The antibody Fv in this example covered the exposed face of a β-sheet, along with one edge of the sheet and part of a neighboring helix, on a DUF503 domain-containing protein from Gammaproteobacteria. All structures were predicted, and every effect came from comparing modelled interfaces, not from measurement.

Target sequence: MHIGILTMTFALPRCDSLKEKRQRMGGLHQRYGRHPAVAVCESGARDSLTTSEWTFVVTGPSVPEVESLRSEIEDRLQRGVDGRVTEAHREML

Starting heavy chain (HC) and light chain (LC): VH: EVQLVQSGAEVKKPGASVKVSCKASGYDFTPFLIHWVRQAPGQGLEWMGRIFPMIGIANYAQKFQGRVTMTRDTSISTAYMELSRLRSDDTAVYYCARQSLRYWGQGTLVTVSS VL: QSVLTQPPSVSEAPRQRVTISCSGSSSNFGKGKIHWYQQLPGKAPKLLIYYGMRRAAGVSDRFSGSKSGTSASLAISGLQSEDEADYYCAAQDSTTGETVFGGGTKLTVL

The two are predicted to dock like this:
């Protein structure tokens, strides 16, 4: 079993409240919180209105499969989040 | 926001051990790897190893295998690096850094002299 | 051991452009996973570029990265005296899993 980590940082321009932030970011937990190979949480900048940091711990039977799932997550979130990805970091255990 | 604050400078004799701490703040400690990197005076950066705080598993550079131990205490968001059987060429600044070496501590000078 | 090779020093005049090279083996460079760090005198390293070409947030667009084969370059345009520093490339070796650094390059702005 292989484990990889993906951490993504988002800028949220013109976000005026934590309620609005939750609305813009809430789909990440709904989309990945039940995925059998993924654990997900907001891992930083919880109290910031304009920044959010999210971490995905991804498992799989091989390194290529872990890399593929992390790429899928990153690609989807770059297109699907109401915000801009400012950083995306990956590291294998 | 993200901060890694390390313990203070130490002076050690050859044969002793040193344990450097790295206290994290501004983020959730456990899902991020913590790396340890050292730099001897006038020299380049040298990777020593890393720990995954969530499960406490560490991987060490081959050069340090058998002399280094990396641990953490999740209740106080702190990582530790212990280097044993010190010799004069272990004199260096020791850094902790968060995953992908994105954020760095201020460094801890360890001087090994007789 | 340094398996990433950098020139020990480079220099260039203010407002000009300089490049710093980094070369290594295929296990270091497989998927363009080269990172670049700036270290000012007496300071901890600062991430500039990761995964070959991605700029860390808050880093000036005067810094850019490129990669070709088993070689990578950091380019700095519009050189300023504040850019005088040591610059390191780094990668995770795909065979050992270890992080390796280049030997470092001292940049002087004349």
């Amino acid at each position: 079993m292989h484990i990889g980590i993906l951490t993504m940082t988002f800028a949220l321009p013109r976000c005026d409240s934590l309620k609005e932030k939750r609305q813009r970011m809430g789909g990440l937990h709904q989309r990945y919180g039940r995925h059998p190979a993924v654990a997900v949480c907001e891992s930083g900048a919880r109290d910031s209105l304009t920044t959010s940091e999210w971490t995905f711990v991804v498992t799989g039977p091989s390194v290529p499969e872990v890399e593929s799932l992390r790429s899928e997550i990153e690609d989807r979130l770059q297109r699907g989040v109401d915000g801009r990805v400012t950083e995306a970091h990956r590291e294998m255990l | 926001e993200v901060q890694l604050v390390q313990s203070g400078a130490e002076v050690k004799k050859p044969g002793a051990s040193v344990k450097v701490s790295c206290k994290a703040s501004g983020y959730d400690f456990t899902p991020f790897l913590i790396h340890w990197v050292r730099q001897a005076p006038g020299q380049g950066l040298e990777w020593m190893g890393r720990i995954f705080p969530m499960i406490g598993i560490a991987n060490y550079a081959q050069k340090f295998q058998g002399r280094v131990t990396m641990t953490r205490d999740t209740s106080i968001s702190t990582a530790y690096m212990e280097l044993s059987r010190l010799r004069s060429d272990d004199t260096a600044v020791y850094y902790c850094a968060r995953q992908s070496l994105r954020y760095w501590g201020q460094g801890t000078l360890v001087t090994v002299s007789s | 051991q340094s398996v990433l090779t950098q020139p020990p020093s480079v220099s260039e005049a203010p407002r000009q452009r300089v490049t710093i090279s980094c070369s290594g083996s295929s296990s270091n460079f497989g998927k363009g996973k080269i990172h670049w760090y700036q270290q000012l005198p007496g300071k901890a390293p600062k991430l500039l570029i990761y995964y070959g070409m991605r700029r860390a947030a808050g880093v000036s667009d005067r810094f850019s990265g490129s990669k070709s084969g088993t070689s990578a370059s950091l380019a700095i345009s519009g050189l300023q005296s504040e850019d005088e520093a040591d610059y390191y490339c780094a990668a995770q070796d795909s065979t050992t899993g270890e992080t390796v650094f280049g030997g470092g390059t001292k940049l002087t702005v004349l």

Positions were numbered sequentially along each chain, not by an antibody scheme. Residues labeled HC or LC belong to the binder, and all others to the target. Each step was compared with the template, the best design up to that point.

The first step, D to W at HC position 28 in CDR-H1, was computed to be about neutral. Tryptophan gave up a salt bridge with R46 but still lay against S43 and kept the backbone hydrogen bond to it. The charge pair therefore appeared dispensable.

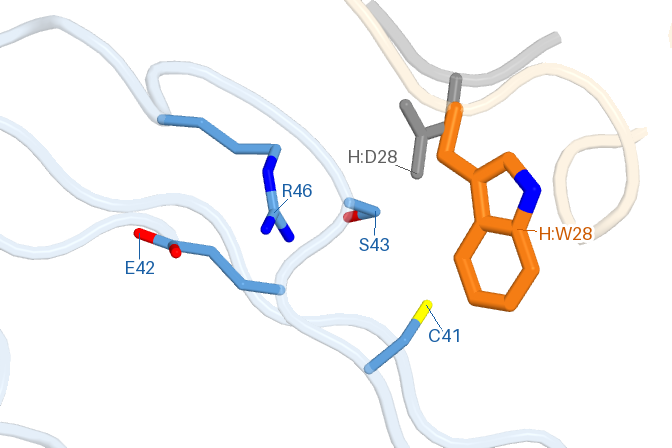
HC D to W at position 28 near target S43 and R46, with the old side chain gray, the new one orange and target residues blue. These views use one predicted model apiece and draw its polar contacts as dashes; some don't hold up in repeat predictions, and the text doesn't count them.

Step 2 combined Y to H at HC position 27 with L to V at HC position 33, and left predicted binding essentially unchanged. Histidine added a hydrogen bond to E53, while the shorter valine kept contact with E91 but no longer reached I5 or L93. The salt bridge from HC R98 to E53 also disappeared, so gains and losses may have canceled.

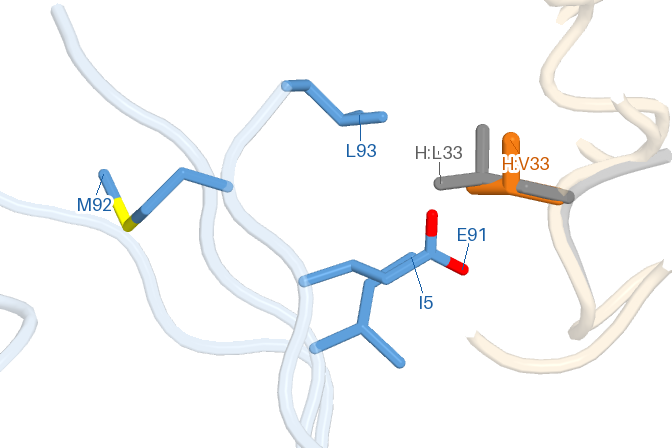
HC L to V at position 33 with target I5, E91 and L93.

In step 3, Y to K at HC position 27 and R to D at HC position 50 were predicted to impair binding severely. The variant could not be placed reliably on the target. HC Y27 had only grazed the surface, whereas HC R50 had hydrogen-bonded to the M92 backbone and rested against L93. A short, acidic side chain near E91 was the likelier problem, although the two substitutions were not separated.

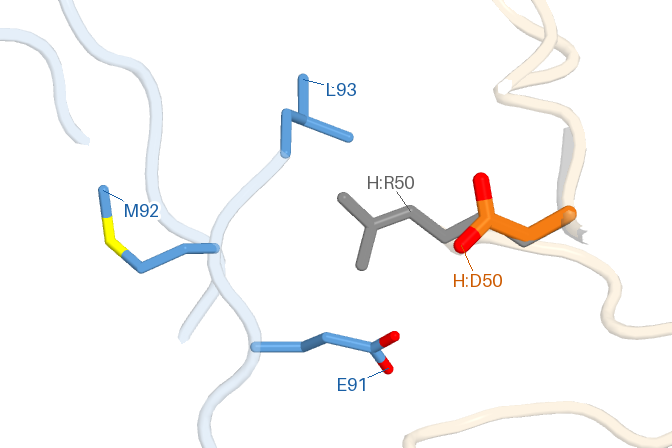
HC R to D at position 50, laid onto the earlier design's pose, with target E91, M92 and L93.

Step 4, S to Y at HC position 100 with K to R at LC position 33, was computed to be highly unfavorable. HC S100 had sat against H89, with its backbone bonded to E91, and LC K33 had paired with E67. No dependable complex emerged. Arginine preserved the charge, so crowding by tyrosine was a plausible but unproven cause.

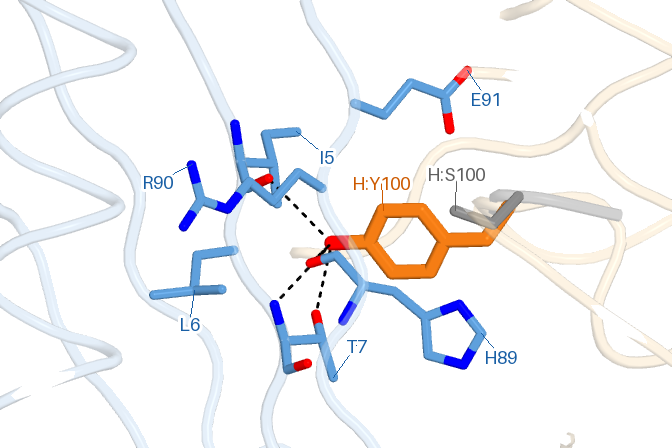
HC S to Y at position 100 with target H89, R90 and E91.

Step 5 changed CDR-L2, with R to L at LC position 54 and A to K at LC position 57, and predicted binding suffered greatly. The arginine had formed a salt bridge with E74 and a hydrogen bond to the A88 backbone, neither of which a leucine side chain can make. The alanine had fitted against E87 and bonded to it through its backbone. With the new binding mode uncertain, either substitution could have been responsible.

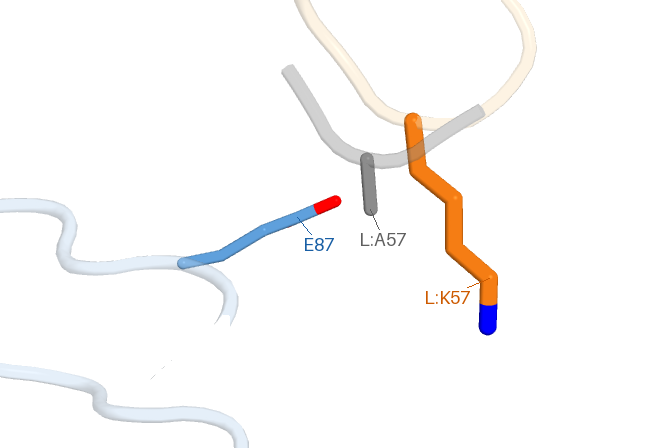
LC A to K at position 57 beside target E87.

For step 6, Y to H at LC position 50 and Y to N at LC position 51, the computed effect was strongly unfavorable. The tyrosines had hydrogen-bonded to the backbone of A88 and R90, respectively, and leaned on H89 and R90. Shorter side chains may have fallen short of this strand, but the model offered no trustworthy arrangement to inspect.

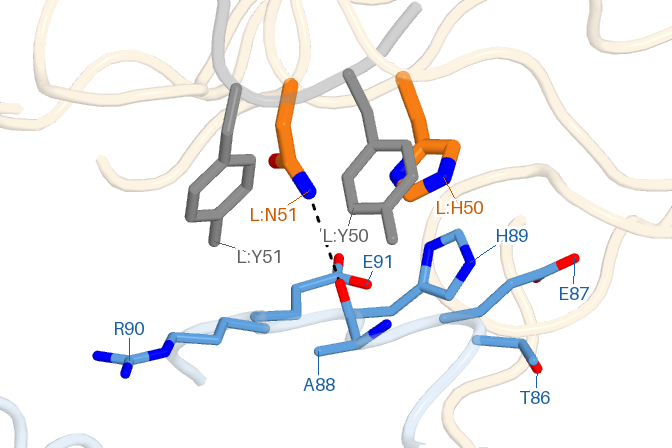
LC Y to H at position 50 and Y to N at position 51 along target A88, H89 and R90.

Step 7, R to P at HC position 98, was predicted to impair binding sharply. It removed the side chain that paired with E53, and the Fv's placement became doubtful. Because that salt bridge had vanished in step 2 without a net penalty, proline may also have distorted the base of CDR-H3.

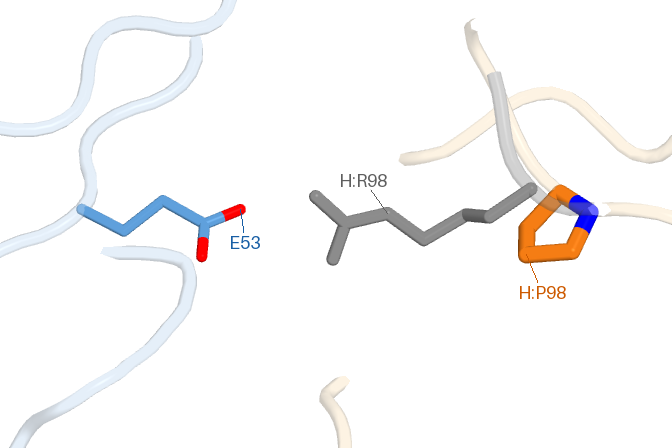
HC R to P at position 98 with target E53.

In step 8, L to Y at HC position 33 was computed to be very unfavorable. Leucine had fitted among I5, E91 and L93, and with tyrosine no convincing complex was found. Since valine had been tolerated, the site seemed to have an upper limit on size.

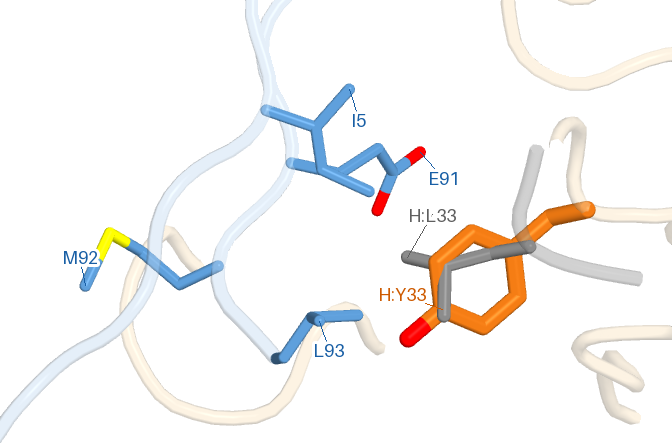
HC L to Y at position 33 among target I5, E91 and L93.

Step 9, F to Q at HC position 32, was predicted to improve binding greatly. Phenylalanine had covered T7, S43 and E53, a polar patch to which its ring could offer no conventional hydrogen bonds. Glutamine bonded to T7 and T55, suggesting that an amide suited this part of the sheet much better. HC M54 also gained contact with V57, and HC S100 a hydrogen bond to H89. This variant became the template.

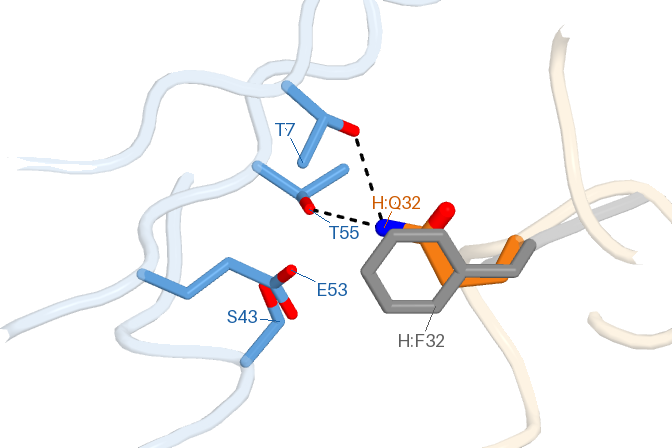
HC F to Q at position 32 with target T7, S43, E53 and T55.

At step 10, N to I at HC position 59 made little computed difference. Both side chains only brushed L93, so the added hydrophobicity probably had little to act on. Contacts from HC R50 to L93 and from HC M54 to V57 were lost, and the template was retained.

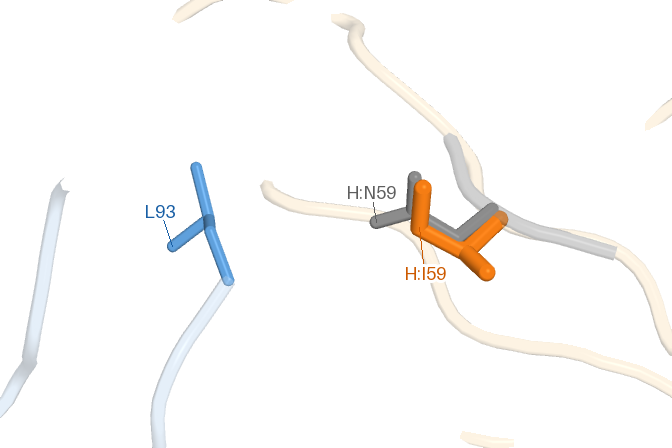
HC N to I at position 59 near target L93.

Step 11, D to N at HC position 28, had no appreciable effect on predicted binding. Asparagine kept the contacts with S43 and lost the salt bridge with R46. Because it closely matches aspartate in shape, this was cleaner evidence that the charge contributed little.

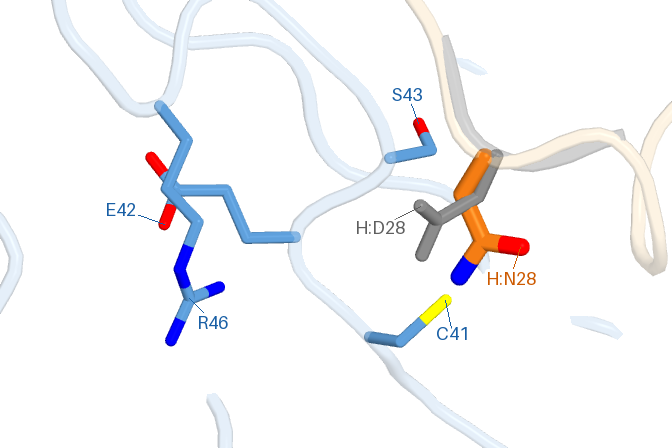
HC D to N at position 28 with target S43 and R46.

Step 12 paired F to P at HC position 52 with Y to F at LC position 50, and was computed to be strongly unfavorable. The HC ring had covered I5, V57 and L93, whereas proline made no consistent contact. The LC phenylalanine stayed against H89 but lacked the hydroxyl that had bonded to the A88 backbone. New CDR-H1 contacts with C41 and S43 evidently did not compensate.

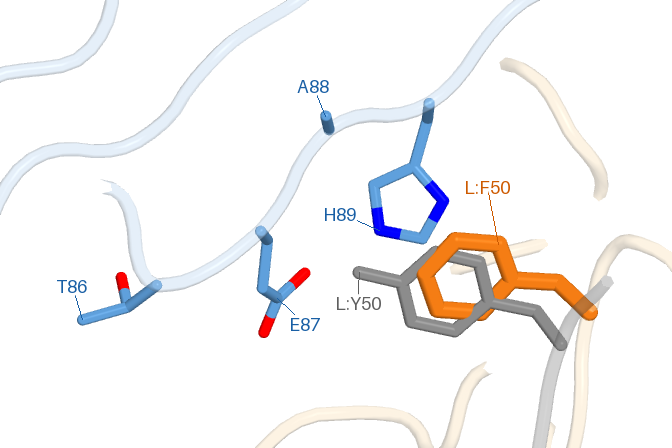
LC Y to F at position 50 with target A88 and H89.

In step 13, D to Q at HC position 28 and Q to L at HC position 99 were together predicted to improve binding. The new glutamine kept the S43 contacts and reached C41, though it lost R46. Leucine gave up contacts with I5 and E91 and a hydrogen bond to the H89 backbone, settling instead against T7 and H89. Meanwhile, HC Q32 exchanged T7 for E53 as a partner. A closer fit may have outweighed the lost polar contacts, but neither substitution could be credited alone. Both entered the template.

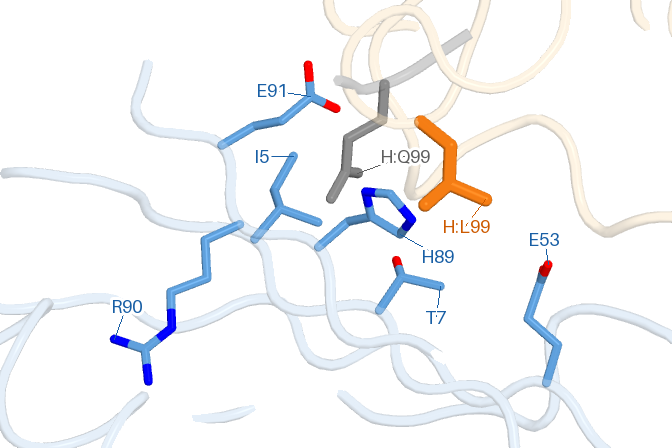
HC Q to L at position 99 with target I5, T7, H89 and E91.

Step 14, G to F at HC position 26 with I to W at HC position 55, was computed to be roughly neutral. Phenylalanine, like glycine, hardly met G44 and A45. Tryptophan made fuller contact with I3 and L93, and LC K31 paired with E67, but HC Q28 lost C41 and HC F52 lost V57. The added bulk seemed merely to redistribute contacts, and it was not carried forward.

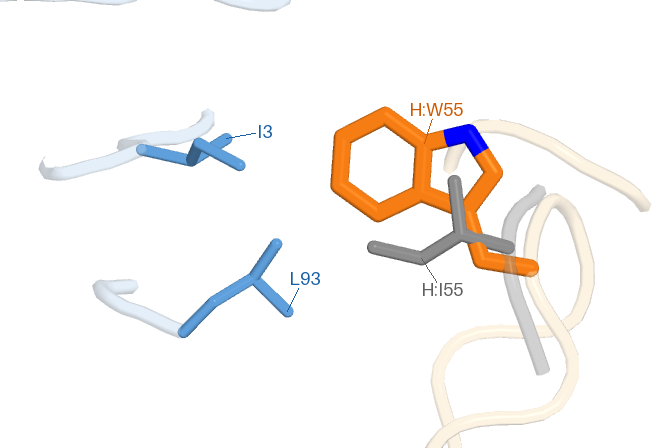
HC I to W at position 55 with target I3 and L93.

Step 15 introduced Q to T at HC position 28 and Y to R at LC position 51, a combination computed to be favorable. Threonine preserved the C41 and S43 contacts and added a hydrogen bond to R46. Arginine gave up tyrosine's bond to the R90 backbone, formed a salt bridge with E74 and took over the A88 backbone bond from LC R54. It also lay against the like-charged R90, a cost that the pair's new interactions apparently outweighed. The template acquired both substitutions.

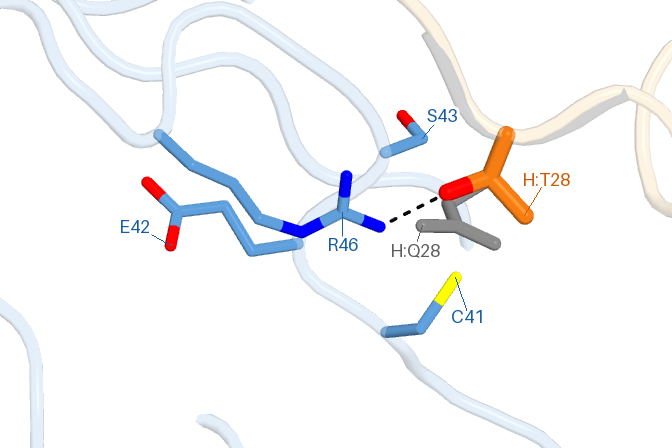
HC Q to T at position 28 with target C41, S43 and R46.

Step 16, F to P at HC position 52 on its own, was predicted to impair binding. Phenylalanine had spanned I3, I5, V57 and L93, while proline reached only L93, and HC Q32 lost a hydrogen bond to S43. As in step 12, proline probably left too much of the hydrophobic patch uncovered.

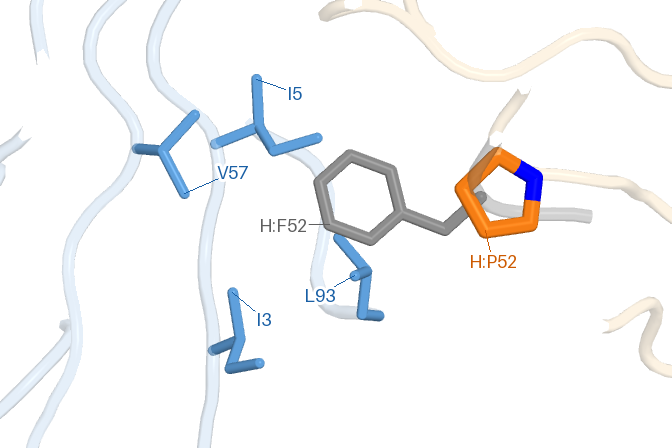
HC F to P at position 52 with target I3, I5, V57 and L93.

The best design was thus the template from step 15, carrying HC T28, Q32 and L99 and LC R51. Its interface was modelled with confidence, and it was predicted to bind far better than the starting Fv.

Final sequences: VH: EVQLVQSGAEVKKPGASVKVSCKASGYTFTPQLIHWVRQAPGQGLEWMGRIFPMIGIANYAQKFQGRVTMTRDTSISTAYMELSRLRSDDTAVYYCARLSLRYWGQGTLVTVSS VL: QSVLTQPPSVSEAPRQRVTISCSGSSSNFGKGKIHWYQQLPGKAPKLLIYRGMRRAAGVSDRFSGSKSGTSASLAISGLQSEDEADYYCAAQDSTTGETVFGGGTKLTVL

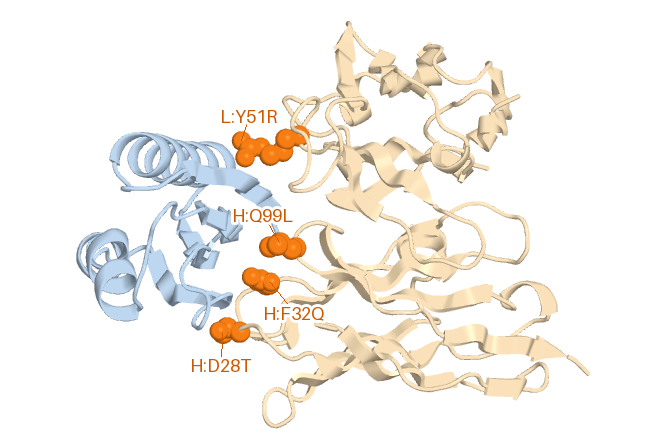
The whole final complex, with the target pale blue, the binder pale orange and side chains that differ from the start as orange spheres.

Overall, the predictions favored matching each region of the sheet with its own chemistry. The hydrophobic patch of I3, I5, V57 and L93 suited an aromatic ring at HC 52 and a modest aliphatic side chain at HC 33. The polar patch of S43, E53 and T55 preferred glutamine to phenylalanine at HC 32, the clearest single gain, with HC L99 nearby against T7 and H89. HC 28 accepted varied side chains, all keeping the backbone bond to S43.

Around the edge of the sheet, the favored design offered hydrogen-bond donors to the target backbone, from LC Y50 and LC R51 to A88 and from HC R50 to M92. Arginines met the acidic residues: HC R98 at E53, HC R102 at E87, and LC R51 and LC R54 at E74. The predictions argued against proline at HC 52 or 98 and tyrosine at HC 33. Less certainly, because these came in pairs, they also discouraged bulk at HC 100 or LC 57 and the loss of long donor side chains at HC 50 or LC 50, 51 and 54.